An arginine flanked by two more arginines marks the site where an antibody Fv is modelled against our target, a bacterial mRNA interferase. Every structure and binding outcome here comes from computation rather than measurement.

The target reads: MSLARGTVVLVDLEPTRGHEQQGTRPCVVVSDAAVNSNQRFPLIAVVPVTGTPAPGALYPALAPGASGLSKPSTALVDQVRSIDKQRIRRRYGQVSAAELEAIDNGLCLYLGLDPDP

The starting antibody reads: VH: EVQLVESGGGLVQPGGSLRLSCAASGFTLSDYIMNWVRQAPGKGLEWVGEILGIAGVDTTHYAESVKGRFTISRDDSKNSLYLQMNSLKTEDTAVYYCARDPNDGPYWSGSDLNYNPWGQGTTVTVSS VL: DIVMTQTPLSLSVTPGQPASISCKSSQSYLDDAGELKVNWVLQKPGQSPQRLIYETSNRDSGVPDRFSGSGSGTDFTLKISRVEAEDVGVYYCMQEVRHLTFGQGTKLEIK

Predicted starting complex, target first:
């Protein structure tokens, strides 16, 4: 199974430290599809998802339904992390193009990247 | 037609080994999460383990009762799933089923939710 | 792991009467964004298991409308509005969020 950006996956995040998001929870894949499909790269980048609403550009809202999320949710862009692909427990659906764009804008903000260099 | 056929069960002594097979037809096995589930005589269903292939990596998970003793593998060229059982105990006596995970596949929503194929099972008896 | 507890473990029902089976999870796997989804599986005597209900309340194709599933949080229910002789077997609730986990089963018999 290949993974595109915007795919929601269930990820085992344990063990964790400090303020890191804990447990097994939904995450949005944000690494490029070419990296994700390459068997020589054991890691992918994900943004964890929570059911707790939060305001701000680092916390885009995600709708339930086609994403496979069961309720209105929030992406935690400030918790973006690399994970070993073996941490993936399930594959769900896709966030919308607008939702992925919001996540991308949050990543640019959080990481200090210029979206139009 | 989607089918799963288990084989390789039999009588074995405690401490012995056995390899179960599950032949799939009508679908590509590697596109799905596949499970081994067992049922001891007169008992309920117990999950044994799973194998999934995501992003070119195969990952396996096992119930605590079999971890370290059982190994799940897949041969894509034969469209077949395997359960290698080592260090068998009398409590491993059961009918073993392979089953496709209901929350799986390249199109997990809608199209495959109308059925959840299970095999007919193969019987493993561990006794001295 | 989540433990799924079914009650009752055995039912004896007169044909045409309703039946109800409860399934309760030992703890919420439901984090902030996740939701426990429960399937109901029937194993008729001498047969492999077959799914009846998926995602808590949806009937599989070919399942009669006398079967209905409901529930949320940690409490889930399978109801049979009018039991028929063909409904005999063992009913399992199953969750699928991390890996398959089954309840102990409820044996349904006809009086």

Numbering runs sequentially along each chain. Antibody residues carry VH or VL, and all others are the target's. Initially, VH Glu50 pairs with Arg89 and Arg90, VH Asp101 also meets Arg90, and CDR-L1 lies near Arg25, Pro26 and Ser70.

Does VH Gly56 to Pro do anything to binding? Yes, it weakens predicted binding greatly. This CDR-H2 glycine only grazes Met1 and Gln39, and the mutant cannot be placed reliably on the target. The loop may need a backbone shape that proline cannot adopt.

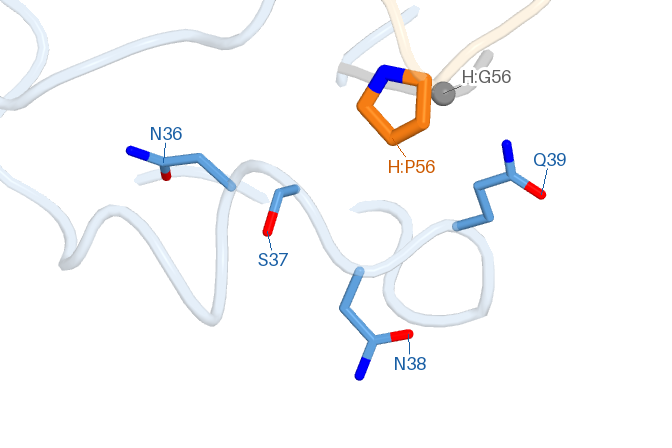
VH Gly56 to Pro is shown near Asn36 and Gln39, with the old residue gray, the new orange and the target blue. Only one of the repeated predictions is pictured each time, with dashes for its possible hydrogen bonds; the text goes by what most predictions agree on, which may be fewer bonds.

Is VL Gly34 to Ile better, worse or a tie? Better, by prediction. Glycine in CDR-L1 merely brushes Ser70 and Lys71, whereas isoleucine nestles against Pro26, Leu69 and Tyr92, probably burying a hydrophobic patch. This becomes the best design so far.

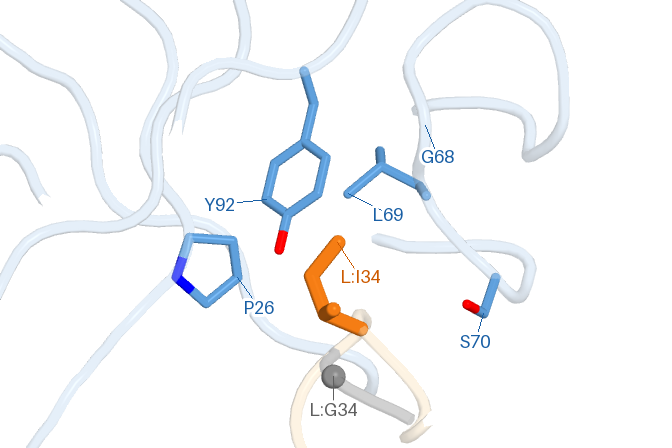
VL Gly34 to Ile is shown with Pro26, Leu69 and Tyr92.

True or false: VL Val97 to His with VL Arg98 to Leu leaves binding about the same? False; the mutant is predicted to bind better. In CDR-L3, histidine rests against Leu10, which valine hardly reaches. Leucine gives up arginine's hydrogen bonds and salt bridge to Asp12, but lies against Arg89 without repelling it. Either substitution could be responsible, and both carry forward.

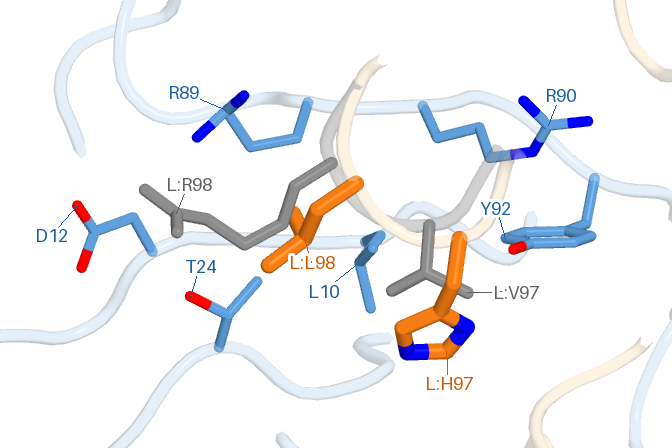
VL Val97 to His and VL Arg98 to Leu appear with Leu10, Asp12 and Arg89.

Does returning VL Ile34 to Gly matter now? Yes, predicted binding falls sharply. Contact with Pro26, Leu69 and Tyr92 disappears, and polar contacts regained elsewhere apparently cannot compensate. Isoleucine stays.

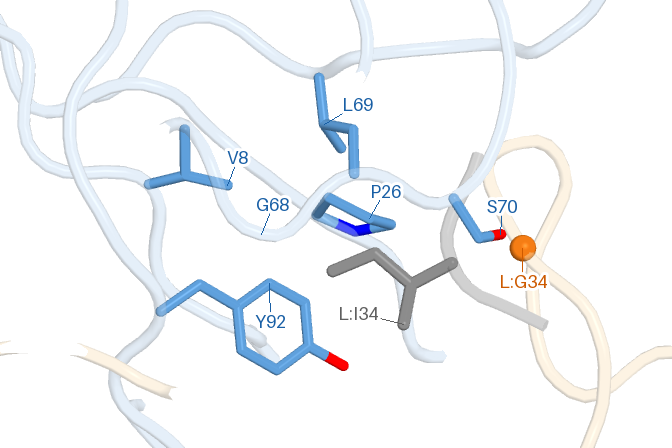
VL Ile34 to Gly appears with Pro26, Leu69 and Tyr92.

How would you rate VH Gly53 to Lys with VH Ile54 to Asp: better, worse or tied? Far worse, as modelled. Lysine loses glycine's backbone hydrogen bond to Met1. Aspartate keeps contact with Ile88 and gains a salt bridge to Arg91, but leaves Leu3 and Arg90. The new charge pair seems a poor trade for the old fit.

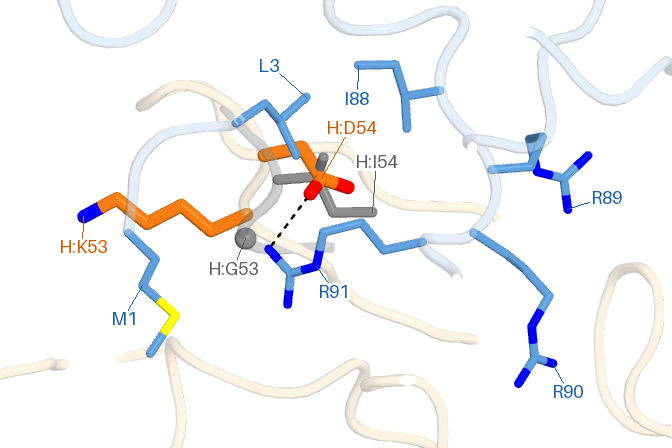
VH Gly53 to Lys and VH Ile54 to Asp appear with Met1, Leu3, Ile88 and Arg91.

Is it true that VH Leu52 to Ile binds about as well as the best design so far? True, the predictions are about equal. Both hydrophobic isomers lean on Arg89 from CDR-H2, and leucine is retained.

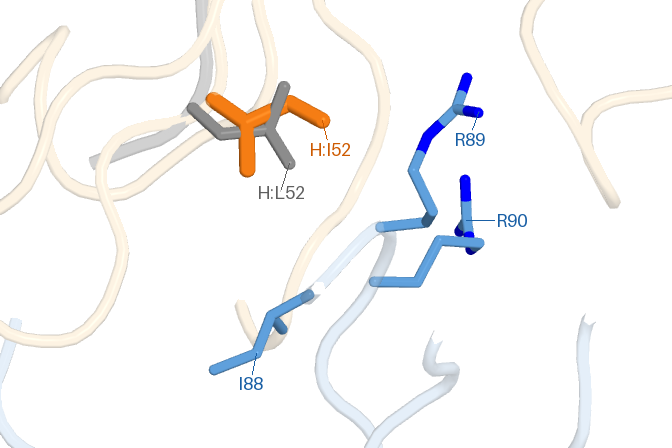
VH Leu52 to Ile is drawn beside Ile88, Arg89 and Arg90.

Does VH Thr59 to Arg with VL Glu35 to Leu affect binding? Yes, it weakens predicted binding. Arginine keeps threonine's contact with Gln86 and adds a hydrogen bond to its backbone, while leucine preserves glutamate's contacts with Ser70. Elsewhere, VH Asp104 loses its salt bridge to Arg91, but the contacts offer no clear explanation.

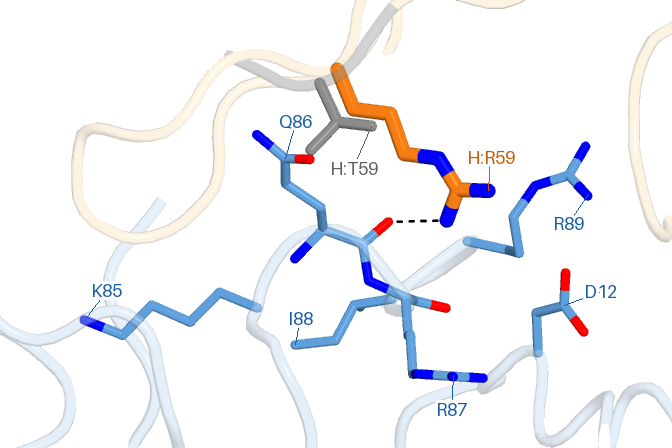
VH Thr59 to Arg is drawn near Lys85, Gln86 and Arg87.

Does VL Asp31 to Ser win, lose or tie? It ties in the prediction. Aspartate skims Gly51 and Lys71, and serine skims Arg25, so neither seems to contribute much. Aspartate remains.

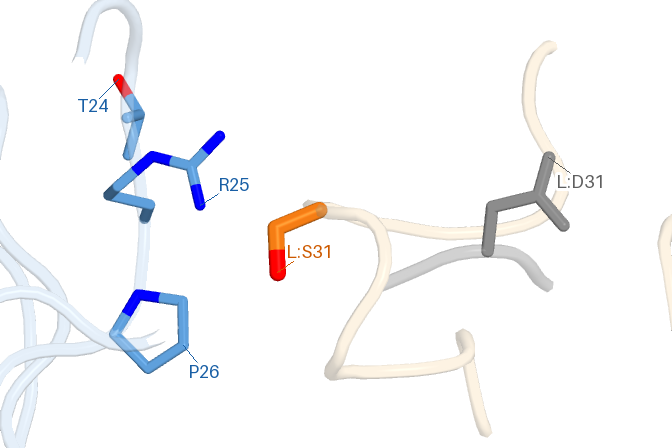
VL Asp31 to Ser appears near Arg25, with the old binder overlaid on the new pose.

True or false: VH Asp31 to Glu with VL Leu98 to Ile makes little difference? True, predicted binding is similar. In CDR-H1, glutamate's backbone hydrogen-bonds to Arg91, which aspartate scarcely reaches, while the VL side chain shifts from Arg89 to Thr24. Both substitutions conserve the chemistry, and neither is kept.

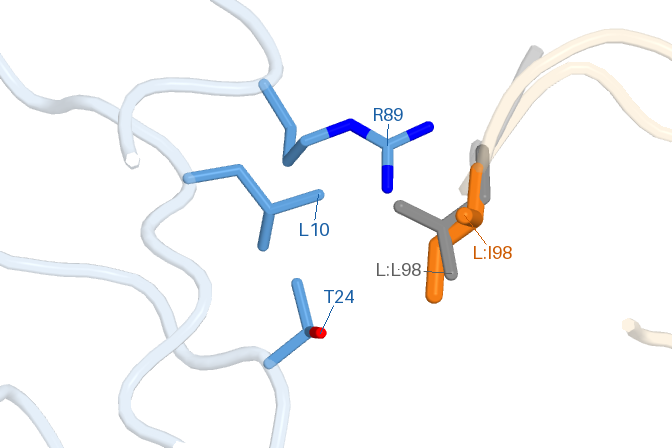
VL Leu98 to Ile is shown with Leu10, Thr24 and Arg89.

Does binding respond to VH Asp31 to Arg with VL Asp32 to Gly? Yes, it is predicted to weaken. Arginine makes fuller contact with Met1, but glycine exchanges a salt bridge to Arg25 for a backbone hydrogen bond to Lys71. Neighbouring CDR-L1 contacts also vanish, so a loosened loop may contribute.

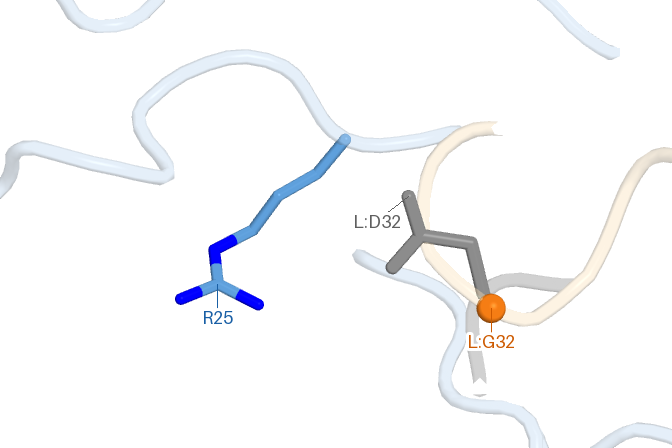
VL Asp32 to Gly is shown beside Arg25.

Is VH Asp101 to Asn with VH Asp104 to Tyr better, worse or level? Better, as computed. These CDR-H3 substitutions surrender salt bridges to Arg90 and Arg91, respectively. Asparagine only grazes Arg90, but the new tyrosine lies against Tyr92, and VH Tyr107 settles against Arg91. Added packing may outweigh the lost charge pairs, though neither substitution is tested alone. Both carry forward.

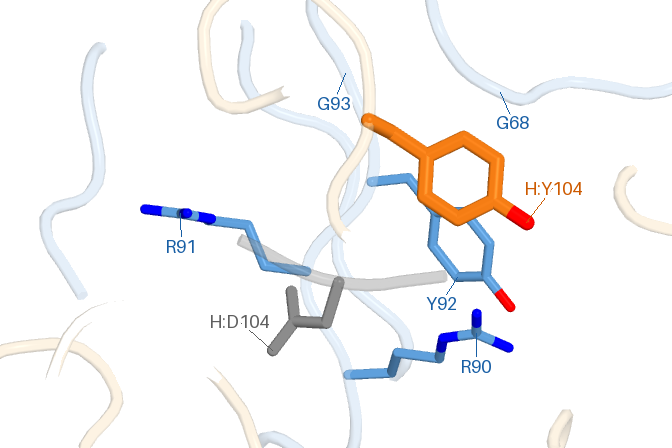
VH Asp104 to Tyr appears near Arg91 and Tyr92, with the old binder overlaid on the new pose.

Does VH Tyr107 to Arg change anything? Yes, it weakens modelled binding. Tyrosine hydrogen-bonds to Thr7 and the backbone of Ala4 while resting against Thr7 and Arg91. Arginine finds no lasting contact, perhaps because Arg91 repels it.

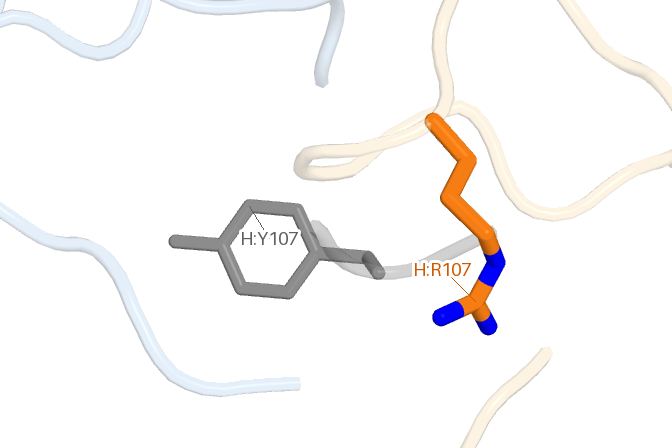
VH Tyr107 to Arg is shown with the old binder overlaid on the new pose and no target residue close enough to draw.

Where does VH Leu52 to Gly with VH Gly53 to Ser land: ahead, behind or level? Far behind, by prediction. Leucine's contact with Arg89 and glycine's backbone bond to Met1 both go, and neither replacement steadily engages the target. Moving the glycine may also reshape CDR-H2.

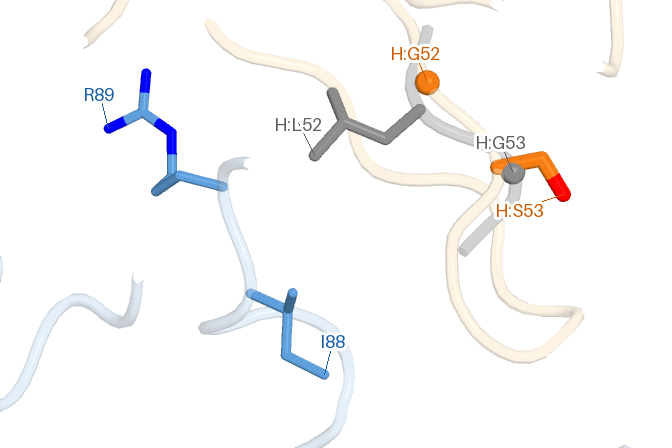
VH Leu52 to Gly and VH Gly53 to Ser appear with Ile88 and Arg89.

True or false: VL Ile34 to Arg with VL Glu96 to Asp matches the best design so far? False; the mutant is predicted to bind worse. Arginine keeps contact with Tyr92 and hydrogen-bonds to it, but abandons Pro26 and Leu69. Aspartate loses glutamate's backbone hydrogen bond to Arg90. Either loss could matter.

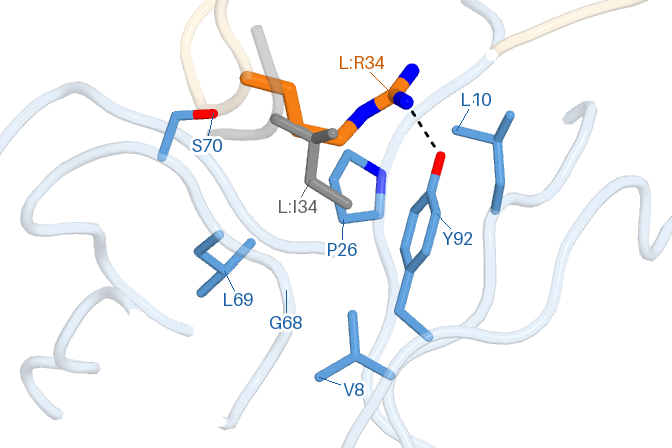
VL Ile34 to Arg is drawn with Pro26, Leu69 and Tyr92.

Does VH Asp31 to Arg with VH Tyr107 to His alter binding? Yes, predicted binding weakens. Arginine, like aspartate, only brushes Met1, while histidine sustains none of tyrosine's contacts with Ala4, Thr7 and Arg91. The smaller ring is a plausible cause, although the arginine may share the blame.

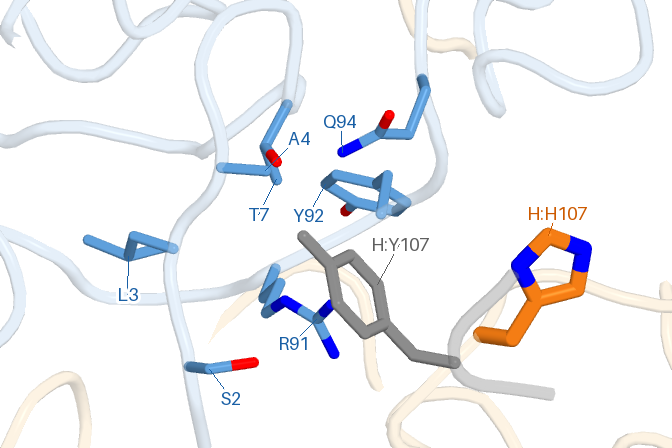
VH Tyr107 to His is drawn with Ala4, Thr7 and Arg91.

Is VH Ser30 to Tyr with VL Lys37 to Tyr better, worse or a tie? Worse, as modelled. The VH tyrosine lies against Met1 and, like serine, bonds to its backbone. The VL tyrosine hydrogen-bonds to Arg90, whereas lysine only skims Ser70. However, VH Tyr107 loses its packing against Arg91, which may outweigh these gains.

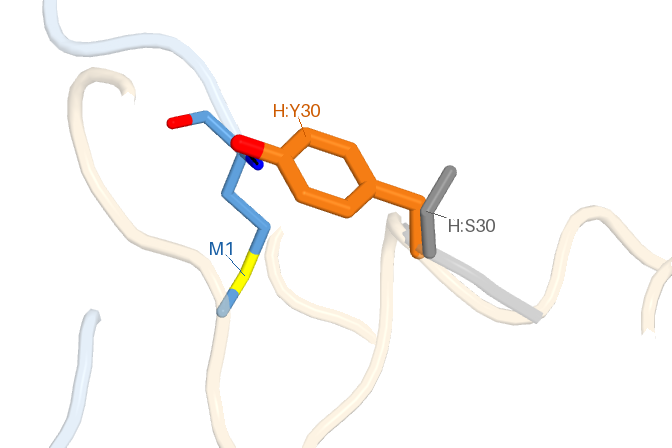
VH Ser30 to Tyr is shown beside Met1.

The best design overall combines VL Gly34 to Ile, VL Val97 to His, VL Arg98 to Leu, VH Asp101 to Asn and VH Asp104 to Tyr. It is predicted to bind far better than the starting antibody, with a confidently modelled interface.

Its sequence reads: VH: EVQLVESGGGLVQPGGSLRLSCAASGFTLSDYIMNWVRQAPGKGLEWVGEILGIAGVDTTHYAESVKGRFTISRDDSKNSLYLQMNSLKTEDTAVYYCARNPNYGPYWSGSDLNYNPWGQGTTVTVSS VL: DIVMTQTPLSLSVTPGQPASISCKSSQSYLDDAIELKVNWVLQKPGQSPQRLIYETSNRDSGVPDRFSGSGSGTDFTLKISRVEAEDVGVYYCMQEHLHLTFGQGTKLEIK

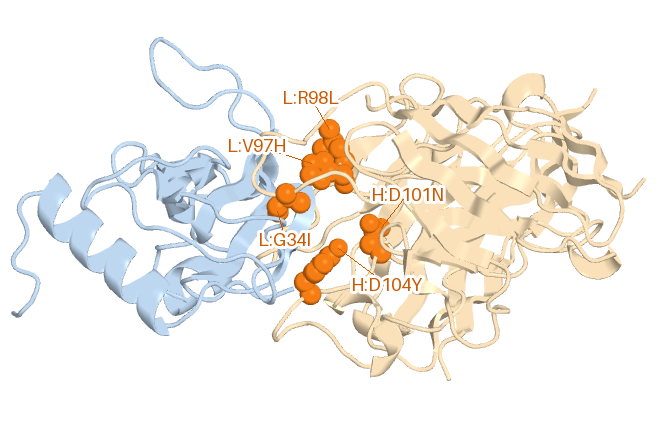
The whole complex shows the target pale blue, the binder pale orange and the substituted side chains as orange spheres.

So what does this target want? The predictions most clearly favor a hydrophobic side chain at VL position 34, where isoleucine covers Pro26, Leu69 and Tyr92. They also favor VH Tyr107, with its ring and hydrogen bonds, and a CDR-H2 that keeps aliphatic side chains at VH positions 52 and 54 and glycines at VH positions 53 and 56. As pairs, VL His97 with VL Leu98 and VH Asn101 with VH Tyr104 are preferred, suggesting that largely neutral side chains that pack well suit the surface around Arg89 to Tyr92.

The predictions discourage stiffening or charging CDR-H2 at those positions, and every mutant that introduces arginine or lysine against this basic surface fares worse, though most carry another substitution. Yet acidic residues are no automatic answer: here, a close fit appears to count for more than an extra salt bridge.